The surface this binder covers is a patch of strands and adjoining loops on neuronal growth regulator 1, where nonpolar side chains lie among charged ones. The binder is a nanobody, with loops CDR1, CDR2 and CDR3 carried on a framework. All structures and effects on binding described here are inferred by computation, not observed in experiments.

Target sequence: MQVHLTVQVPPKIYDISSDMTINEGTNVTLTCLATGKPEPSISWRHISPSAKPFENGQYLDIYGITRDQAGEYECSAENDVSFPDVKKVKIVVNCSSMANKEL

Starting nanobody: EVQLQESGGGLVQAGGSLRLSCAASGSTSGILLEGWYRQAPGKQREVVAVILDDGDTRYVDSVKGRFTISRDNAKNTVYLQMNSLKPEDTAVYYCNVFIYTDGGSDEWGKGTLVTVSS

Numbering is sequential along each chain, not by an antibody scheme. Each design mutates the template, meaning the best nanobody so far, and residues belong to the nanobody unless assigned to the target.

The first design changes leucine 32 to lysine, leucine 52 to phenylalanine and tyrosine 100 to threonine; in silico, it looks like a downgrade. In the template, Leu32 in CDR1 rests on target Val9 and Pro10, Tyr100 in CDR3 shares that proline, and Leu52 in CDR2 grazes target Thr35 and Lys37. The mutant cannot be placed reliably, so a loss of nonpolar cover is only a plausible explanation.

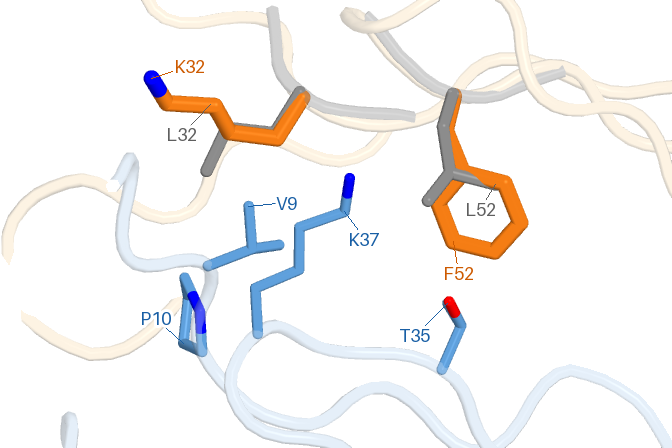
Leucine 52 to phenylalanine and leucine 32 to lysine are laid onto the template's pose, with old side chains gray, new ones orange, and target Val9, Pro10, Thr35 and Lys37 blue. In every panel, a dashed line is a polar contact in that particular model; the text follows the consensus of the predictions, so the two can differ.

By the prediction, changing leucine 33 to glycine, phenylalanine 98 to glutamine and aspartate 106 to asparagine appears to compromise binding. Leu33 in CDR1 normally meets target Thr35, while in CDR3 Phe98 lies against target Pro10 and Lys12, and Asp106 forms a salt bridge with that lysine. The mutations remove nonpolar surface and a charge together, and no dependable binding arrangement emerges to separate their effects.

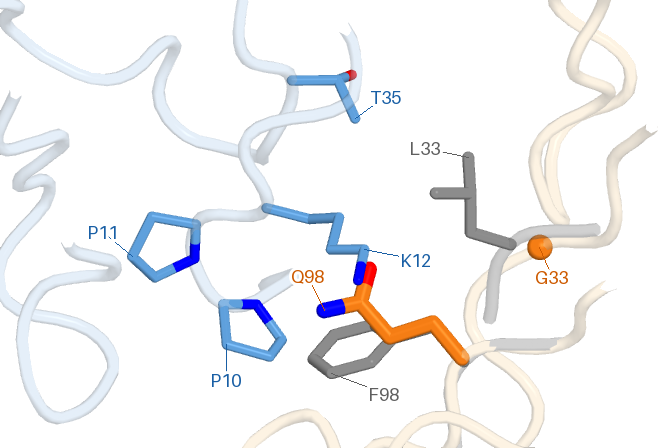
Phenylalanine 98 to glutamine and leucine 33 to glycine are overlaid on the template's pose, beside target Pro10, Pro11, Lys12 and Thr35.

After mutation of leucine 52 to tyrosine and phenylalanine 98 to aspartate, the nanobody is predicted to bind more loosely. Its position is again uncertain. A carboxylate is probably a poor substitute for a ring against target Pro10, even with target Lys12 nearby, but the bulkier Tyr52 may contribute. The starting sequence remains the template.

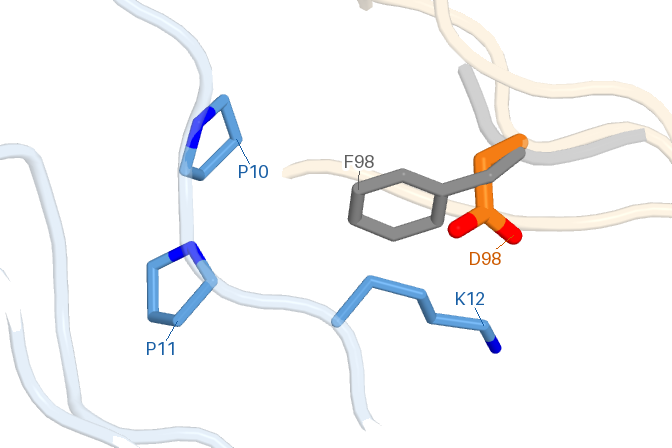
Phenylalanine 98 to aspartate is superimposed on the template's pose near target Pro10, Pro11 and Lys12.

Checked in silico, the combination of glycine 30 to serine, phenylalanine 98 to tryptophan and tyrosine 100 to leucine looks like an upgrade. Trp98 keeps the contacts with target Pro10 and Lys12, Leu100 still meets the proline, and position 30 in CDR1 has no lasting contact before or after. The broader indole may better cover the proline ring and the lysine's hydrocarbon stem, though no mutation is isolated here. All three enter the template.

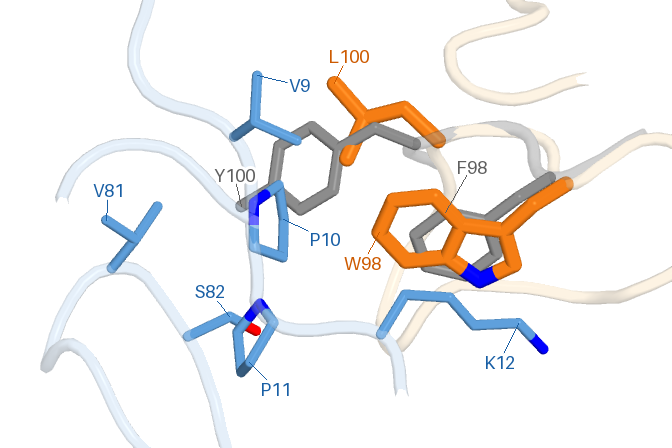
Phenylalanine 98 to tryptophan and tyrosine 100 to leucine appear with target Val9, Pro10, Pro11, Lys12, Val81 and Ser82.

In the calculation, aspartate 53 to isoleucine appears to boost binding greatly. Asp53 in CDR2 has no steady partner, and Ile53 only brushes target Val9, which hardly explains so large a gain. Elsewhere, Leu52 settles against target Lys37 and Arg58 regains the starting design's salt bridge to target Glu39, while Gln44 leaves target Asp19 and Leu100 leaves target Pro10. Removing a charge near a nonpolar spot may let CDR2 sit better. Ile53 is carried forward.

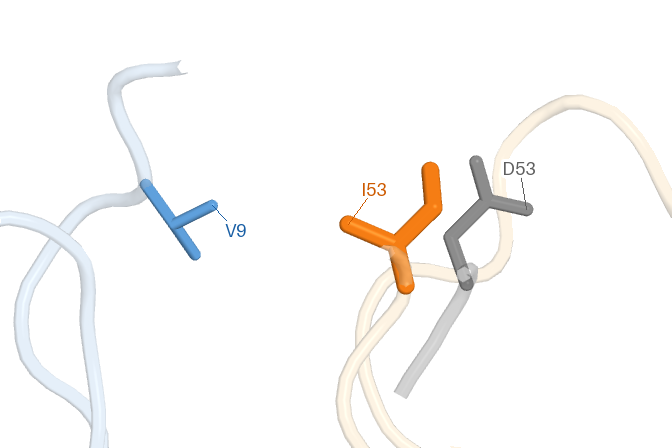
Aspartate 53 to isoleucine is shown beside target Val9.

With valine 50 to isoleucine and aspartate 106 to asparagine, binding is expected to loosen. In CDR2, Ile50 keeps valine's contact with target Tyr14 and also reaches target Thr35. Neutral Asn106 loses the salt bridge and merely skims target Lys12. Either crowding or the missing charge could be responsible.

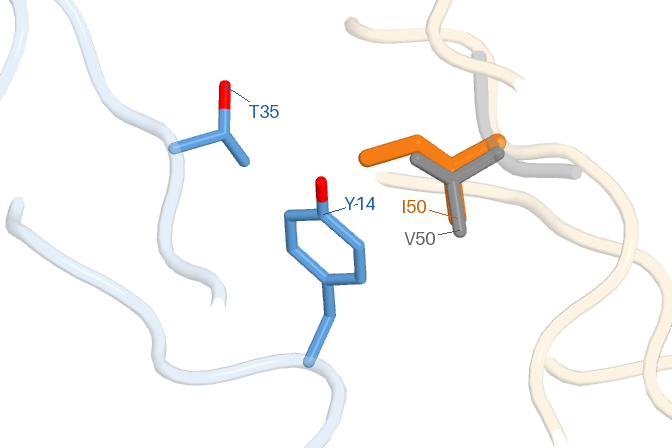
Valine 50 to isoleucine is shown with target Tyr14 and Thr35.

Modelled together, aspartate 54 to tyrosine and arginine 58 to glutamine look like a step down. These CDR2 residues give up their salt bridges to target Lys37 and Glu39, respectively. Tyr54 instead lies against target Val7 and Val9, Gln58 stays on target Tyr14, and Leu52 shifts from target Lys37 to Thr35. The new packing apparently does not repay what is lost.

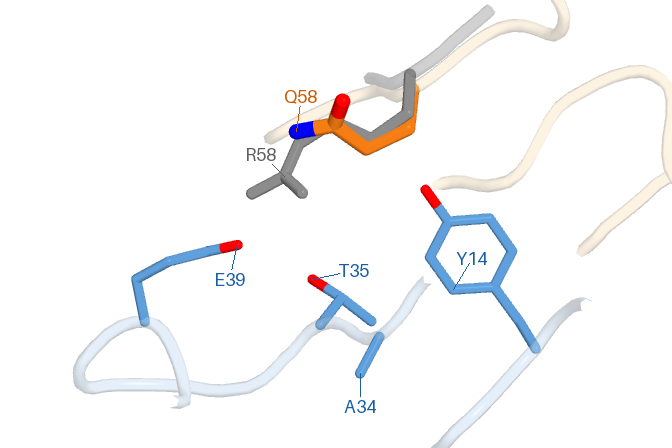
Arginine 58 to glutamine appears among target Tyr14, Ala34, Thr35 and Glu39.

According to the prediction, glutamate 34 to methionine with threonine 101 to serine appears to strengthen binding. Neither position, in CDR1 and CDR3 respectively, touches the target consistently before or after. Leu100 returns to target Pro10, while Asp56 comes near the like-charged target Glu39. These contacts do not clearly explain the gain, which may be indirect. Both mutations join the template.

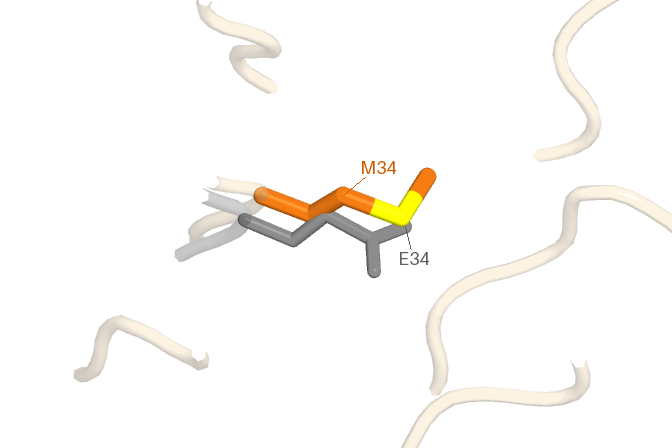
Glutamate 34 to methionine is shown with no target residue close enough to draw.

After aspartate 56 to proline and arginine 58 to leucine, the nanobody is predicted to bind far more loosely. Asp56 in CDR2 lies against target Lys37 and pairs with its charge, whereas Pro56 has no stable contact. Leu58 retains target Tyr14 but cannot supply arginine's salt bridge to target Glu39 or its hydrogen bond to the backbone of target Ala34. Leu33 and Leu52 also lose contacts, suggesting a wider disturbance, perhaps because proline constrains the loop.

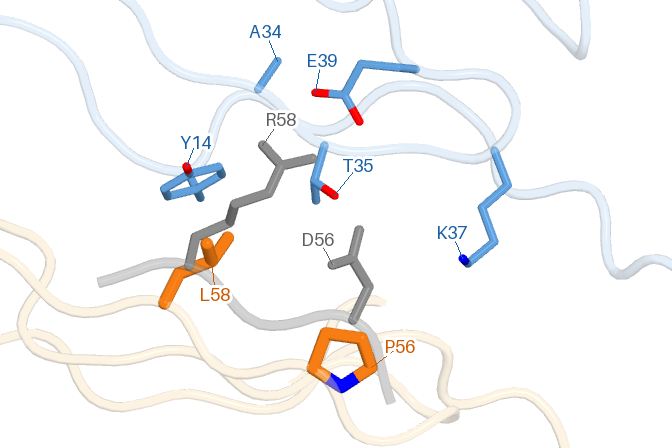
Arginine 58 to leucine and aspartate 56 to proline appear with target Tyr14, Ala34, Thr35, Lys37 and Glu39.

Tested computationally, leucine 100 to methionine looks like a wash. Both side chains rest on target Pro10, and their similar size and nonpolar character seem to serve equally. The template keeps leucine.

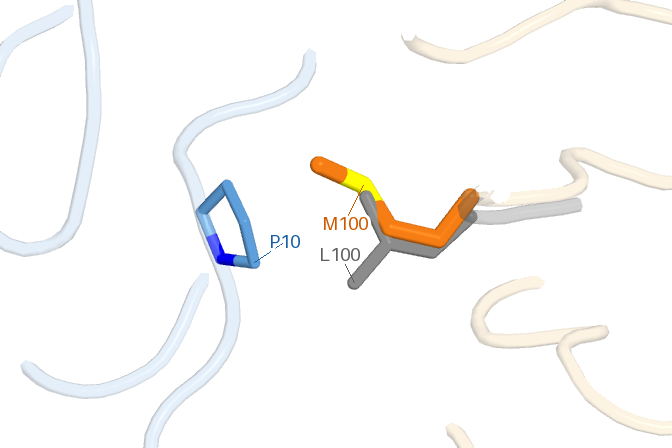
Leucine 100 to methionine is shown against target Pro10.

In the model, methionine 34 to aspartate, arginine 58 to asparagine and tryptophan 98 to phenylalanine appear to compromise binding severely. Position 34 still has no regular partner on the target. Asn58 keeps target Tyr14 but loses target Ala34 and Glu39, and Phe98 holds target Lys12 without Pro10. Shorter side chains plausibly weaken both regions, although the charge restored at 34 could also matter.

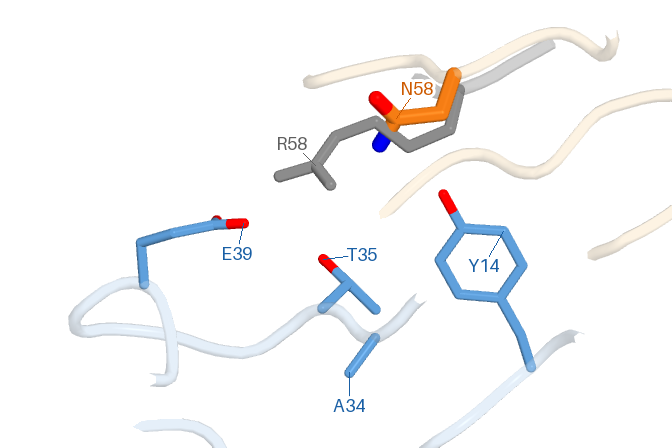
Arginine 58 to asparagine is drawn with target Tyr14, Ala34, Thr35 and Glu39.

Following arginine 58 to glutamate and leucine 100 to tyrosine, the nanobody is expected to bind about as before. Glu58 stays on target Tyr14 but loses the links to target Ala34 and Glu39. Tyr100 keeps target Pro10 and adds a hydrogen bond to target Ser82. That bond may offset a loss at 58, or arginine may matter less than its contacts suggest. The template is unchanged.

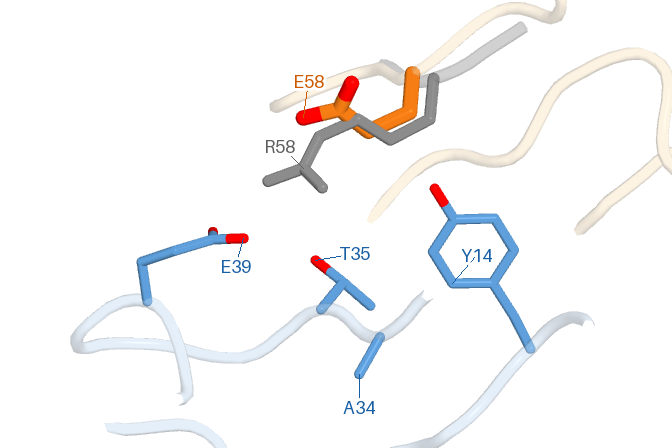
Arginine 58 to glutamate is shown near target Tyr14, Ala34, Thr35 and Glu39.

Checked in silico, leucine 33 to valine with leucine 100 to glycine looks like a downgrade. Val33 meets target Lys12 instead of Thr35, and Gly100, lacking a side chain, scarcely reaches target Pro10. Leu52 picks up target Thr35 and Trp98 adds target Pro11, but these adjustments seem not to make up for the smaller residues.

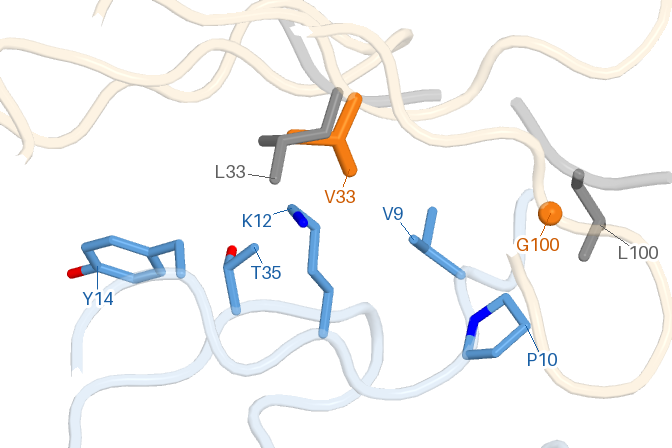
Leucine 33 to valine and leucine 100 to glycine appear with target Val9, Pro10, Lys12, Tyr14 and Thr35.

By the calculation, valine 50 to isoleucine alone appears to weaken binding. Ile50 again adds target Thr35 to its contact with target Tyr14, while Leu33 loses that threonine and Leu52 gains it. The extra methyl group may displace a better-fitting neighbour. Because this mutation is unfavorable by itself, its earlier pairing with Asn106 does not establish the value of the Asp106 salt bridge.

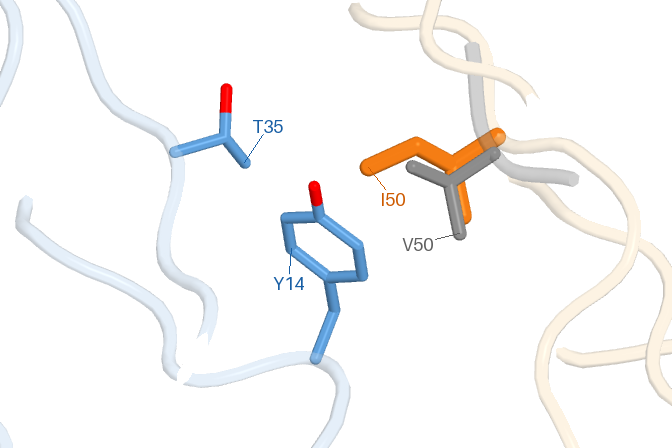
The lone mutation of valine 50 to isoleucine is drawn beside target Tyr14 and Thr35.

After tryptophan 98 to tyrosine, predicted binding is much looser. Tyr98 keeps target Lys12 but loses target Pro10, as phenylalanine does when put into this template. This single mutation suggests that being aromatic is not enough, and that the indole's breadth helps it span both residues.

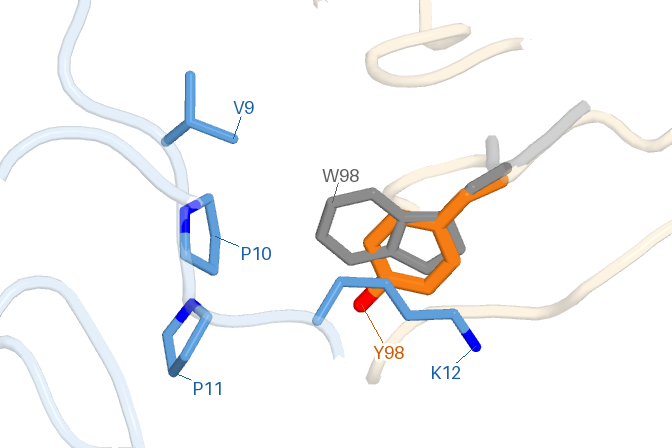
Tryptophan 98 to tyrosine is shown with target Val9, Pro10, Pro11 and Lys12.

Modelled alone, leucine 33 to tyrosine looks like a large downgrade. Tyr33 retains target Thr35 and adds target Lys12, and Leu32 gains target Pro10. However, Leu52 leaves target Val9, and Arg58 loses its hydrogen bond to target Ala34. The bulky ring may make its own contacts at the expense of CDR2's fit.

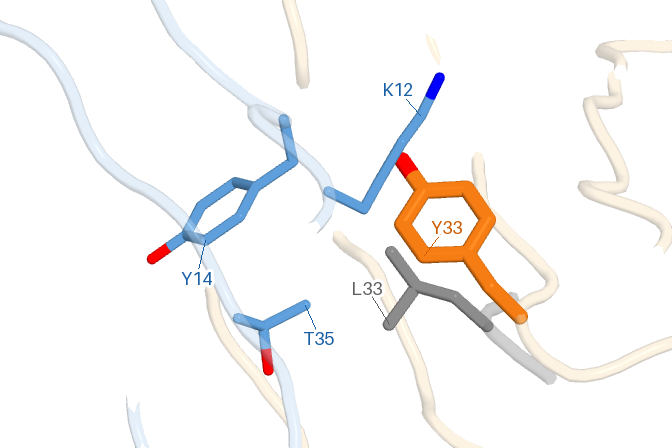
Leucine 33 to tyrosine appears beside target Lys12, Tyr14 and Thr35.

In the prediction, leucine 33 to glycine appears to compromise binding. Gly33 makes no lasting contact, and Leu52 takes up the vacated target Thr35. Leu32 shifts to target Pro10, and both these leucines lose target Val9. Removing the side chain probably leaves a gap that its neighbours fill imperfectly.

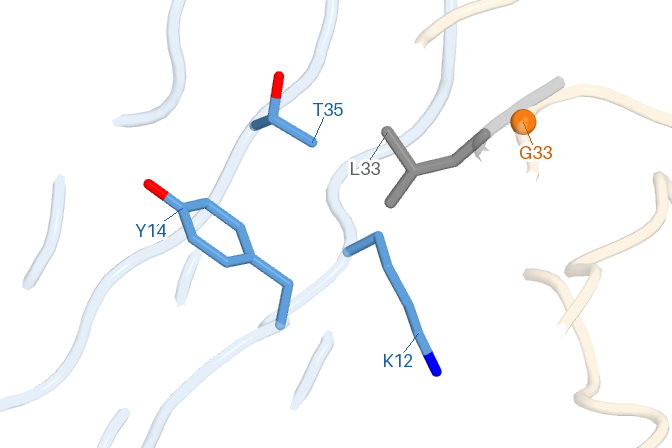
Leucine 33 to glycine is drawn with target Lys12, Tyr14 and Thr35.

The best design overall carries glycine 30 to serine, glutamate 34 to methionine, aspartate 53 to isoleucine, phenylalanine 98 to tryptophan, tyrosine 100 to leucine and threonine 101 to serine. It is predicted to bind far better than the start, with moderate confidence in the modelled interface.

Final nanobody: EVQLQESGGGLVQAGGSLRLSCAASGSTSSILLMGWYRQAPGKQREVVAVILIDGDTRYVDSVKGRFTISRDNAKNTVYLQMNSLKPEDTAVYYCNVWILSDGGSDEWGKGTLVTVSS

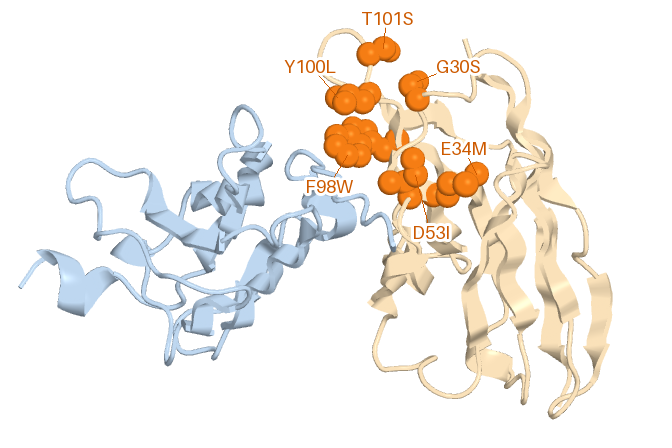
The whole final complex shows the target in pale blue and the nanobody in pale orange, with side chains that differ from the start as orange spheres.

Against this target, the predictions favor closely sized nonpolar side chains: tryptophan at 98 across target Pro10 and Lys12, leucine at 33 on target Thr35, and valine at 50 on target Tyr14. They strongly prefer isoleucine to aspartate at 53, near target Val9, which Leu32 and Leu52 also cover. Position 100 accepts leucine or methionine. In the framework, Tyr37 and Val47 also meet target Tyr14, but remain untested.

Around this packing, the favored design pairs Asp54 and Asp56 with target Lys37, Arg58 with target Glu39, and Asp106 with target Lys12. None of these is tested alone, and glutamate at 58 is tolerated alongside Tyr100. The predictions argue against stripping several CDR2 salt bridges together, shrinking the ring at 98, enlarging Val50 to isoleucine, or making position 33 much larger or smaller than leucine.